Designing a minibinder against a Leptospirillum YcxB-like protein

The target is a YcxB-like protein domain-containing protein from Leptospirillum.

Target sequence: MEKERYVLIPDKKGALWSGLFHGSALFMSGILSYEYYGQGHPSVLFYVFFFSFWLALFSGYTSVLNNCLLLTPRSLKSVTTTDKSVILEWKNGDADEIVRKLNFQGGRTILGVWGDTVDKRRVQATIRRNSVTKEQFTKLLKELEGIRDSEKSKN

Starting binder sequence: SEERLELLALVFISLNYQAFKALFFGPDDDDDDDDDDDDDAEASLVADFVSILALVLTNPNPKGIRRIAEEVQSGRRMTAEAARKILAEEQ

Folding the sequences together gives this model.
Amino acid sequence: MEKERYVLIPDKKGALWSGLFHGSALFMSGILSYEYYGQGHPSVLFYVFFFSFWLALFSGYTSVLNNCLLLTPRSLKSVTTTDKSVILEWKNGDADEIVRKLNFQGGRTILGVWGDTVDKRRVQATIRRNSVTKEQFTKLLKELEGIRDSEKSKN
Amino acid sequence: SEERLELLALVFISLNYQAFKALFFGPDDDDDDDDDDDDDAEASLVADFVSILALVLTNPNPKGIRRIAEEVQSGRRMTAEAARKILAEEQ
């Protein structure tokens, strides 16, 4: 059995910048919701920014604590590739194995990986570029391409 | 003013949309740049985002904010330097 296991480390620089982004969005959403409420016009824009404030709070939690700092139970602990699958190990001890419809998309800072388990649940993980070494990131991408392309050639 | 408030909201929404595009679809730039120091791209994006919001929040003149909103909606990436220039021109 050929397996490559990639253990993630915190992305502290990403946590700093994502924290500033989400903090600014949270601050601005709060100001805009306050201003639209204070005009005595409970407009659609008040509700948009009111709920956007809470969305920014939850997306900040996901980005900073879950994805960058890896400090939550559902933070990704490791990714393991095999010939035909990707195993996502979570910090709470759970694991999900993507066996079908593997796909991924990555820019220069994050890599998104998703697919279906054998019981047809859709799972998704986010991997910060700085959570692995540059060599590991390159190797992981090649392995993901190989697994995705192997599935396409069977069908 | 009501106009200023609407323009602030528009700039904020537009900047968030551009950030969303950058995260999900990657840069519109198709050049394969082998630059190893890509950490500055996220830093630069966030610094511009924060600076532009601060500039429009502290500026009372809706004409400058309107120009910024129009530029951000065109799809071009707005820098903090460009935003400062626009606001200075509309003084």

Binding has not been measured, and every structure and effect described here is a computed prediction.

The first mutant changes the binder's E to Q at position 2 and V to T at position 46. It is predicted to be helpful and becomes the best design so far. Q2, in the first helix, hydrogen bonds to target Q39, which the glutamate only grazed. T46, in the second helix, is about the size of valine and keeps its contacts with target W17, L20 and F21. The new bond may explain the gain, but neither edit is tested alone.

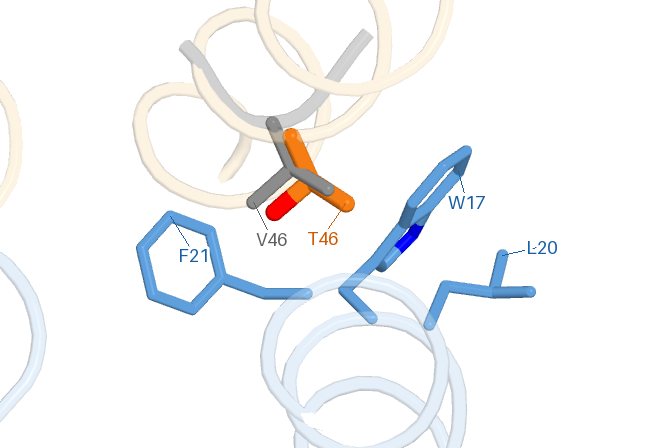
V to T at position 46 beside target W17, L20 and F21, with the old side chain gray, the new one orange and target residues blue. Dashes in these pictures mark polar contacts in a single prediction; only those that persist from model to model count as bonds in the text.

Changing E to H at position 42 gives a large predicted loss. The glutamate, in the second helix, lies against target W17 and forms a salt bridge with R128, whereas histidine rests on T109 instead. Losing the negative charge that pairs with the arginine is a likely cause.

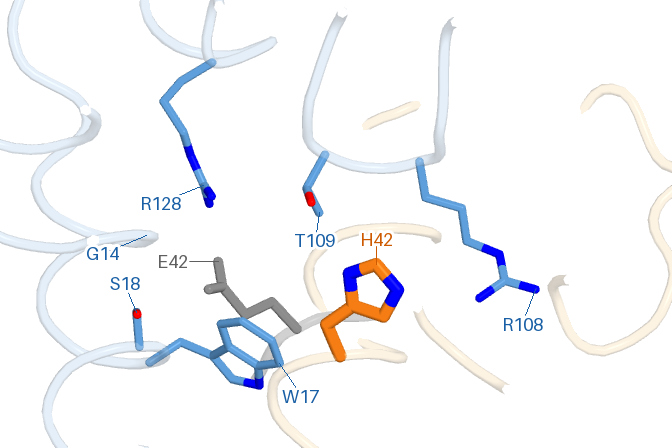
E to H at position 42, with target W17, T109 and R128.

A mutant with L to A at position 5 and E to I at position 42 scores far below the best design so far. It cannot be placed on the target reliably, so its contacts are unknown. Alanine shortens a side chain that lay against target E35 and Y36, and isoleucine cannot form the salt bridge to R128. Either could be responsible.

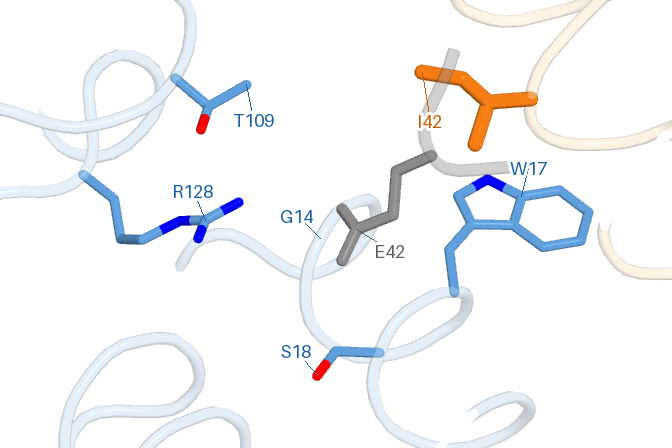
E to I at position 42, with target W17, T109 and R128.

Together, F to A at position 24, D to P at position 38 and V to I at position 50 are expected to hurt. P38 settles against target T109 and R129, where the aspartate only brushed R108. Position 24 trades a faint contact with target Q105 for one with G107, and position 50 stays marginal to L20 and S24. These contacts do not explain the loss.

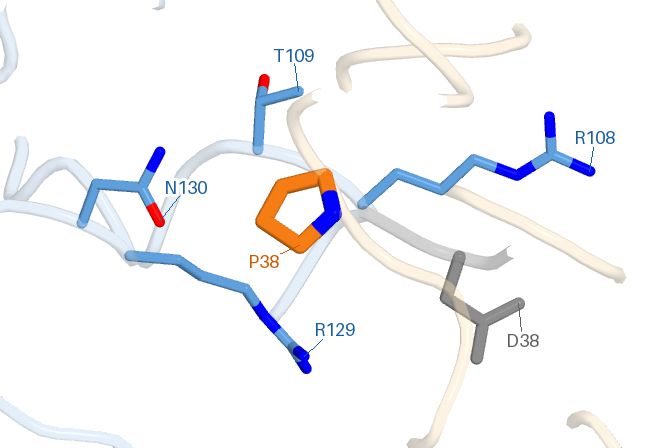
D to P at position 38, with the old binder overlaid on the new pose near target R108, T109, R129 and N130.

On its own, D to P at position 38 is predicted to be harmless, but brings no gain and is not kept. The proline, in the second helix, again meets target R129. The preceding loss therefore probably involves the other edits or their combination with it.

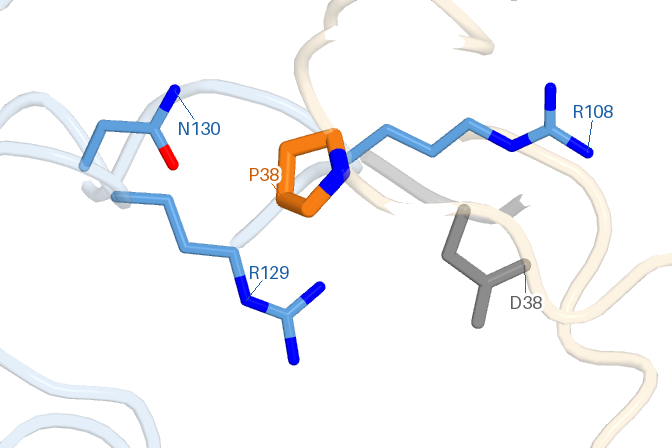
D to P at position 38, with the old binder overlaid on the new pose near target R108, R129 and N130.

Replacing F with M at position 12 is predicted to be very harmful. From the first helix, the phenylalanine covers target A25, M28, S29, L32 and F49, while the mutant has no dependable binding pose. Methionine is also hydrophobic, so this patch seems to need the breadth and rigidity of a ring.

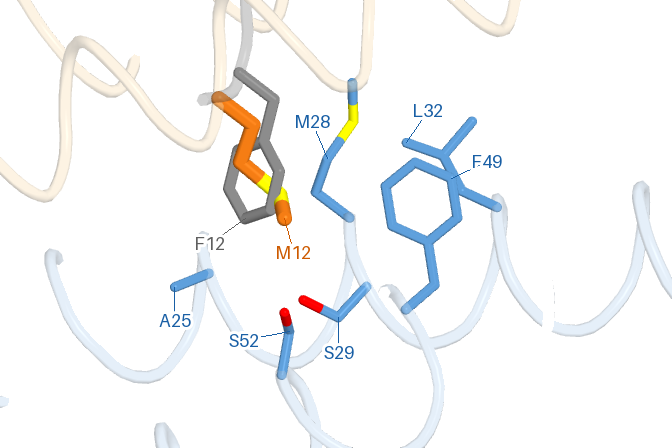
F to M at position 12, with target A25, M28, S29, L32 and F49.

A large predicted loss follows from I to V at position 13 with D to S at position 38. The shorter valine loses the isoleucine's contact with target F49, while S38 lies against target R108. Since position 38 tolerates proline, the lost hydrophobic contact is the likelier cause.

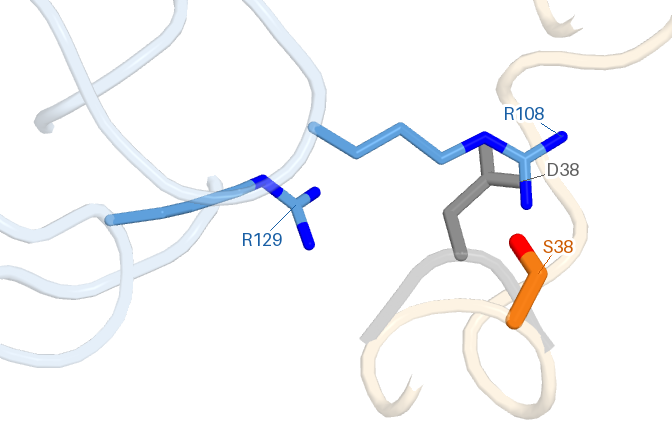
D to S at position 38, with target R108 and R129.

The next mutant combines A to V at position 9, F to H at position 24 and D to W at position 29, and is expected to hurt badly. W29, in a loop that made no stable contact at this position, spreads across target residues including Q105, I110, L111 and F137, while H24 remains peripheral. V9 meets target L32 rather than Y36 and F49, and binder I13 also leaves target F49. The new loop contacts may not make up for disturbing the first helix.

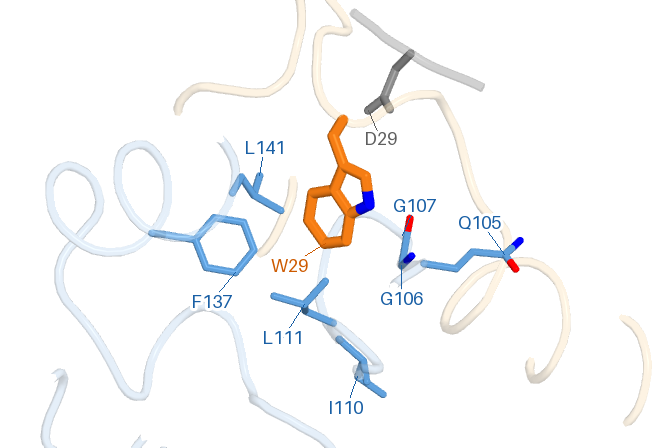
D to W at position 29, with the old binder overlaid on the new pose near target Q105, I110, L111, F137 and L141.

With V to H at position 50 and L to M at position 57, the binder scores far below the best design so far, and its placement is uncertain. In the second helix, V50 sat at the edge of target L20 and S24, and L57 lay on M28. A larger, polar histidine may fit poorly there, though the methionine could also contribute.

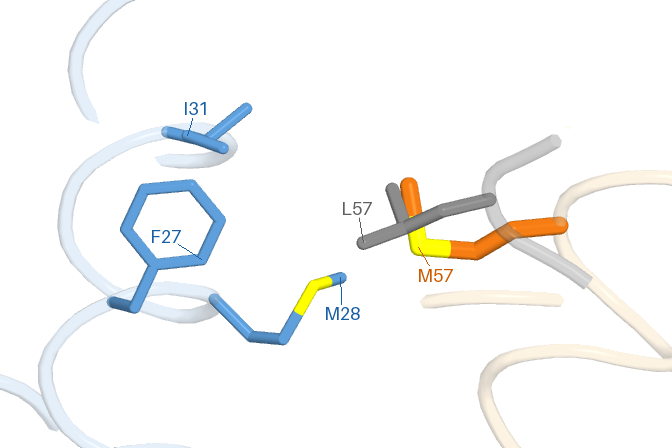
L to M at position 57, with target F27, M28 and I31.

An edit of A to S at position 41 is predicted to be neutral and is not kept. Both residues only skim target R108, and serine also brushes T109, so the added hydroxyl seems to find little to do.

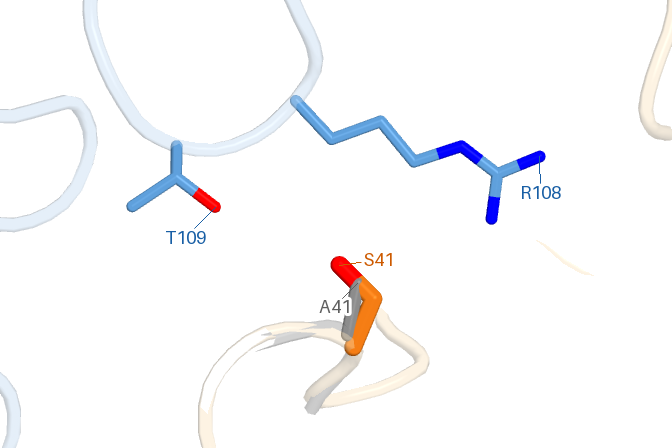
A to S at position 41, with target R108 and T109.

Changing F to Y at binder position 49 gives a predicted gain, and this mutant becomes the best design so far. The ring, in the second helix, stays on target F21 but now meets S24 instead of A25. Tyrosine may suit this border between aromatic and polar residues, although no hydrogen bond is seen.

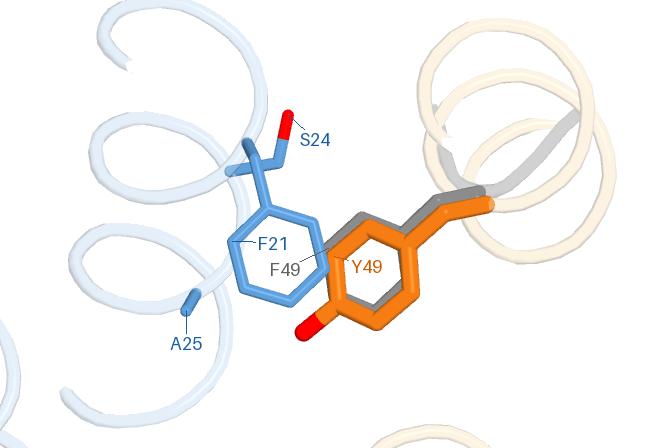
F to Y at binder position 49, with target F21, S24 and A25.

The pairing of A to Y at position 41 and T to W at position 46 is predicted to be harmful. Y41 finds no lasting partner. W46 keeps target W17 and F21 but loses L20, and binder E42 comes away from W17. Tryptophan may be too bulky for a site that accommodates valine or threonine.

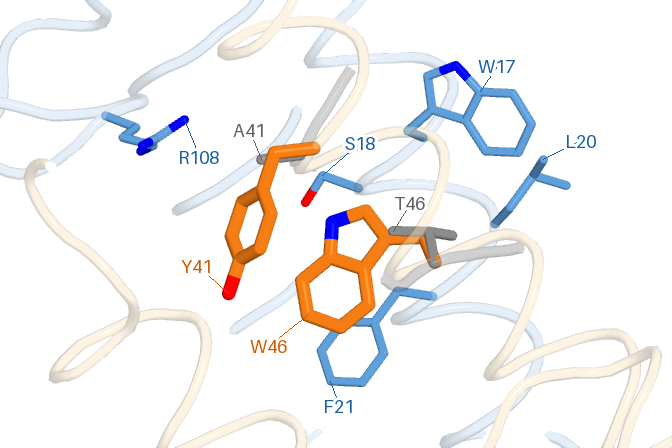
T to W at position 46 and A to Y at position 41, with target W17, L20, F21 and R108.

Edits of N to H at position 16, F to A at position 24 and D to E at position 36 are together expected to help, and all enter the best design so far. H16 lies against target F21, which the asparagine hardly reached. A24 makes a backbone-to-backbone hydrogen bond with target R108, and nearby binder residues A22, L23 and F25 gain contacts with R108, F21 and Q105, respectively. E36, in the loop, stays clear of the target, and binder L57 leaves M28. Removing the ring at 24 may let the first helix approach more closely, but that edit also appeared in a losing mutant and cannot take the credit alone.

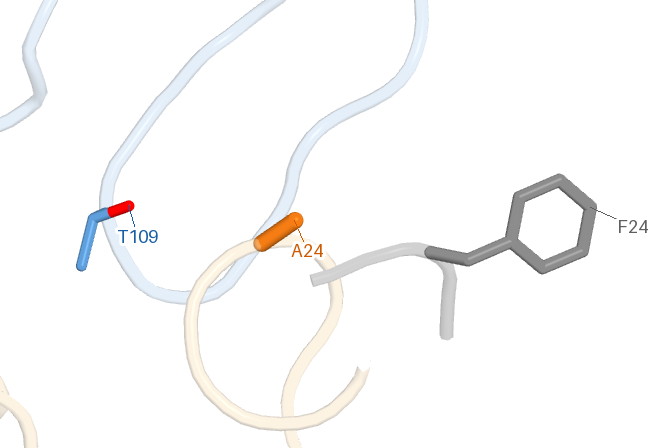
F to A at position 24, with the old binder overlaid on the new pose near target T109.

A mutant with F to N at position 12, A to S at position 19 and F to V at position 25 shows a large predicted loss. N12 hydrogen bonds to target S29 and keeps M28, but gives up A25, L32 and F49. S19 stays on target F21, while V25 has only a slight hold on Q105. Binder Q2 and E6 lose their hydrogen bonds to target Q39 and Y36. As with methionine, losing the ring at 12 is a plausible cause, though it is not isolated here.

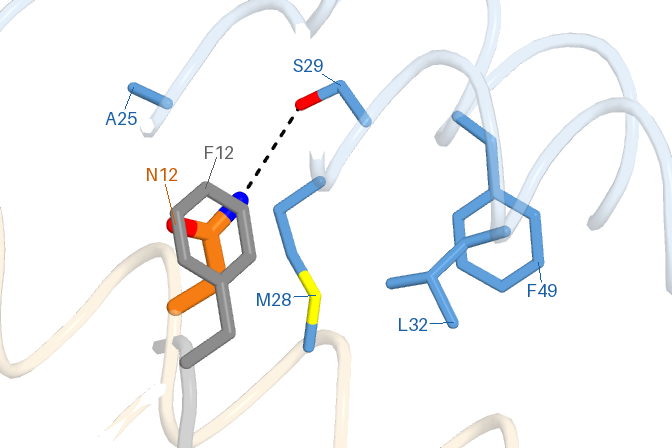
F to N at position 12, with target A25, M28, S29, L32 and F49.

Substituting A to F at position 9 is expected to hurt. The ring reaches target L45 and V48 and keeps F49, but leaves L32, and the bonds from binder Q2 and E6 to target Q39 and Y36 disappear. The added bulk probably displaces this end of the first helix.

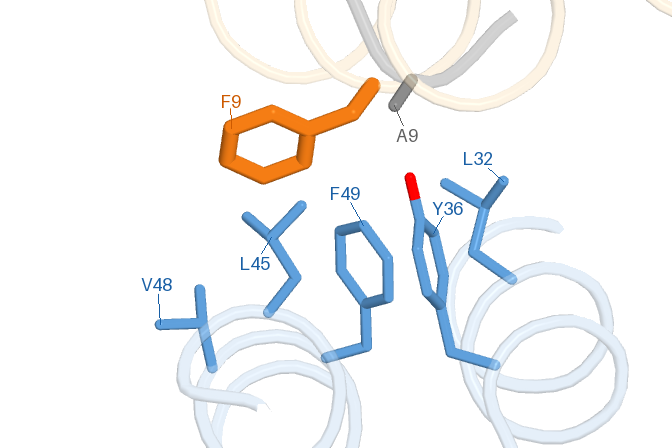
A to F at position 9, with target L32, Y36, L45, V48 and F49.

Combining E to S at position 42 with Y to F at position 49 is predicted to be very harmful. S42 loses the salt bridge to target R128 and the contact with W17, and binder A24 loses its backbone bond to R108. Binder F49 keeps the tyrosine's partners, F21 and S24, but reverses an earlier gain, so both edits may contribute.

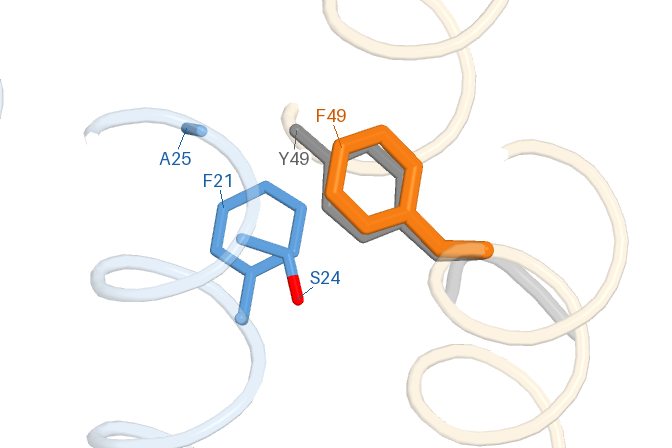
Y to F at binder position 49, with target F21, S24 and A25.

The best design overall carries Q2, H16, A24, E36, T46 and Y49. It scores far above the starting binder, and its interface is predicted with confidence.

Final binder sequence: SQERLELLALVFISLHYQAFKALAFGPDDDDDDDDEDDDDAEASLTADYVSILALVLTNPNPKGIRRIAEEVQSGRRMTAEAARKILAEEQ

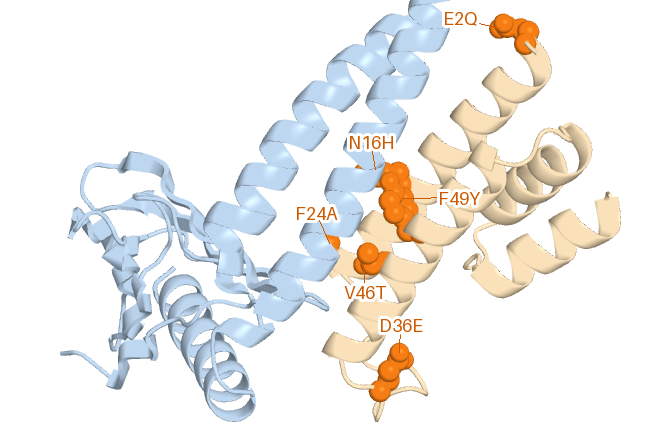
The final complex, with the target pale blue, the binder pale orange and side chains that differ from the start as orange spheres.

The predictions favor a binder that covers the target's hydrophobic helical surface with closely fitting side chains. The first helix does best with phenylalanine at 12 over target M28, L32 and F49, flanked by a small alanine at 9 and isoleucine at 13. The second favors a compact residue at 46 against target W17 and L20, tyrosine at 49 beside F21 and S24, and glutamate at 42 to pair with R128. Q2, H16 and A24 add contacts with target Q39, F21 and R108, though each is supported only in combination. Position 38 tolerates proline, and 41 tolerates serine. The predictions argue against removing the ring at 12 or the charge at 42, adding bulk at 9 and probably at 46, and gaining peripheral contacts at the expense of the central ones.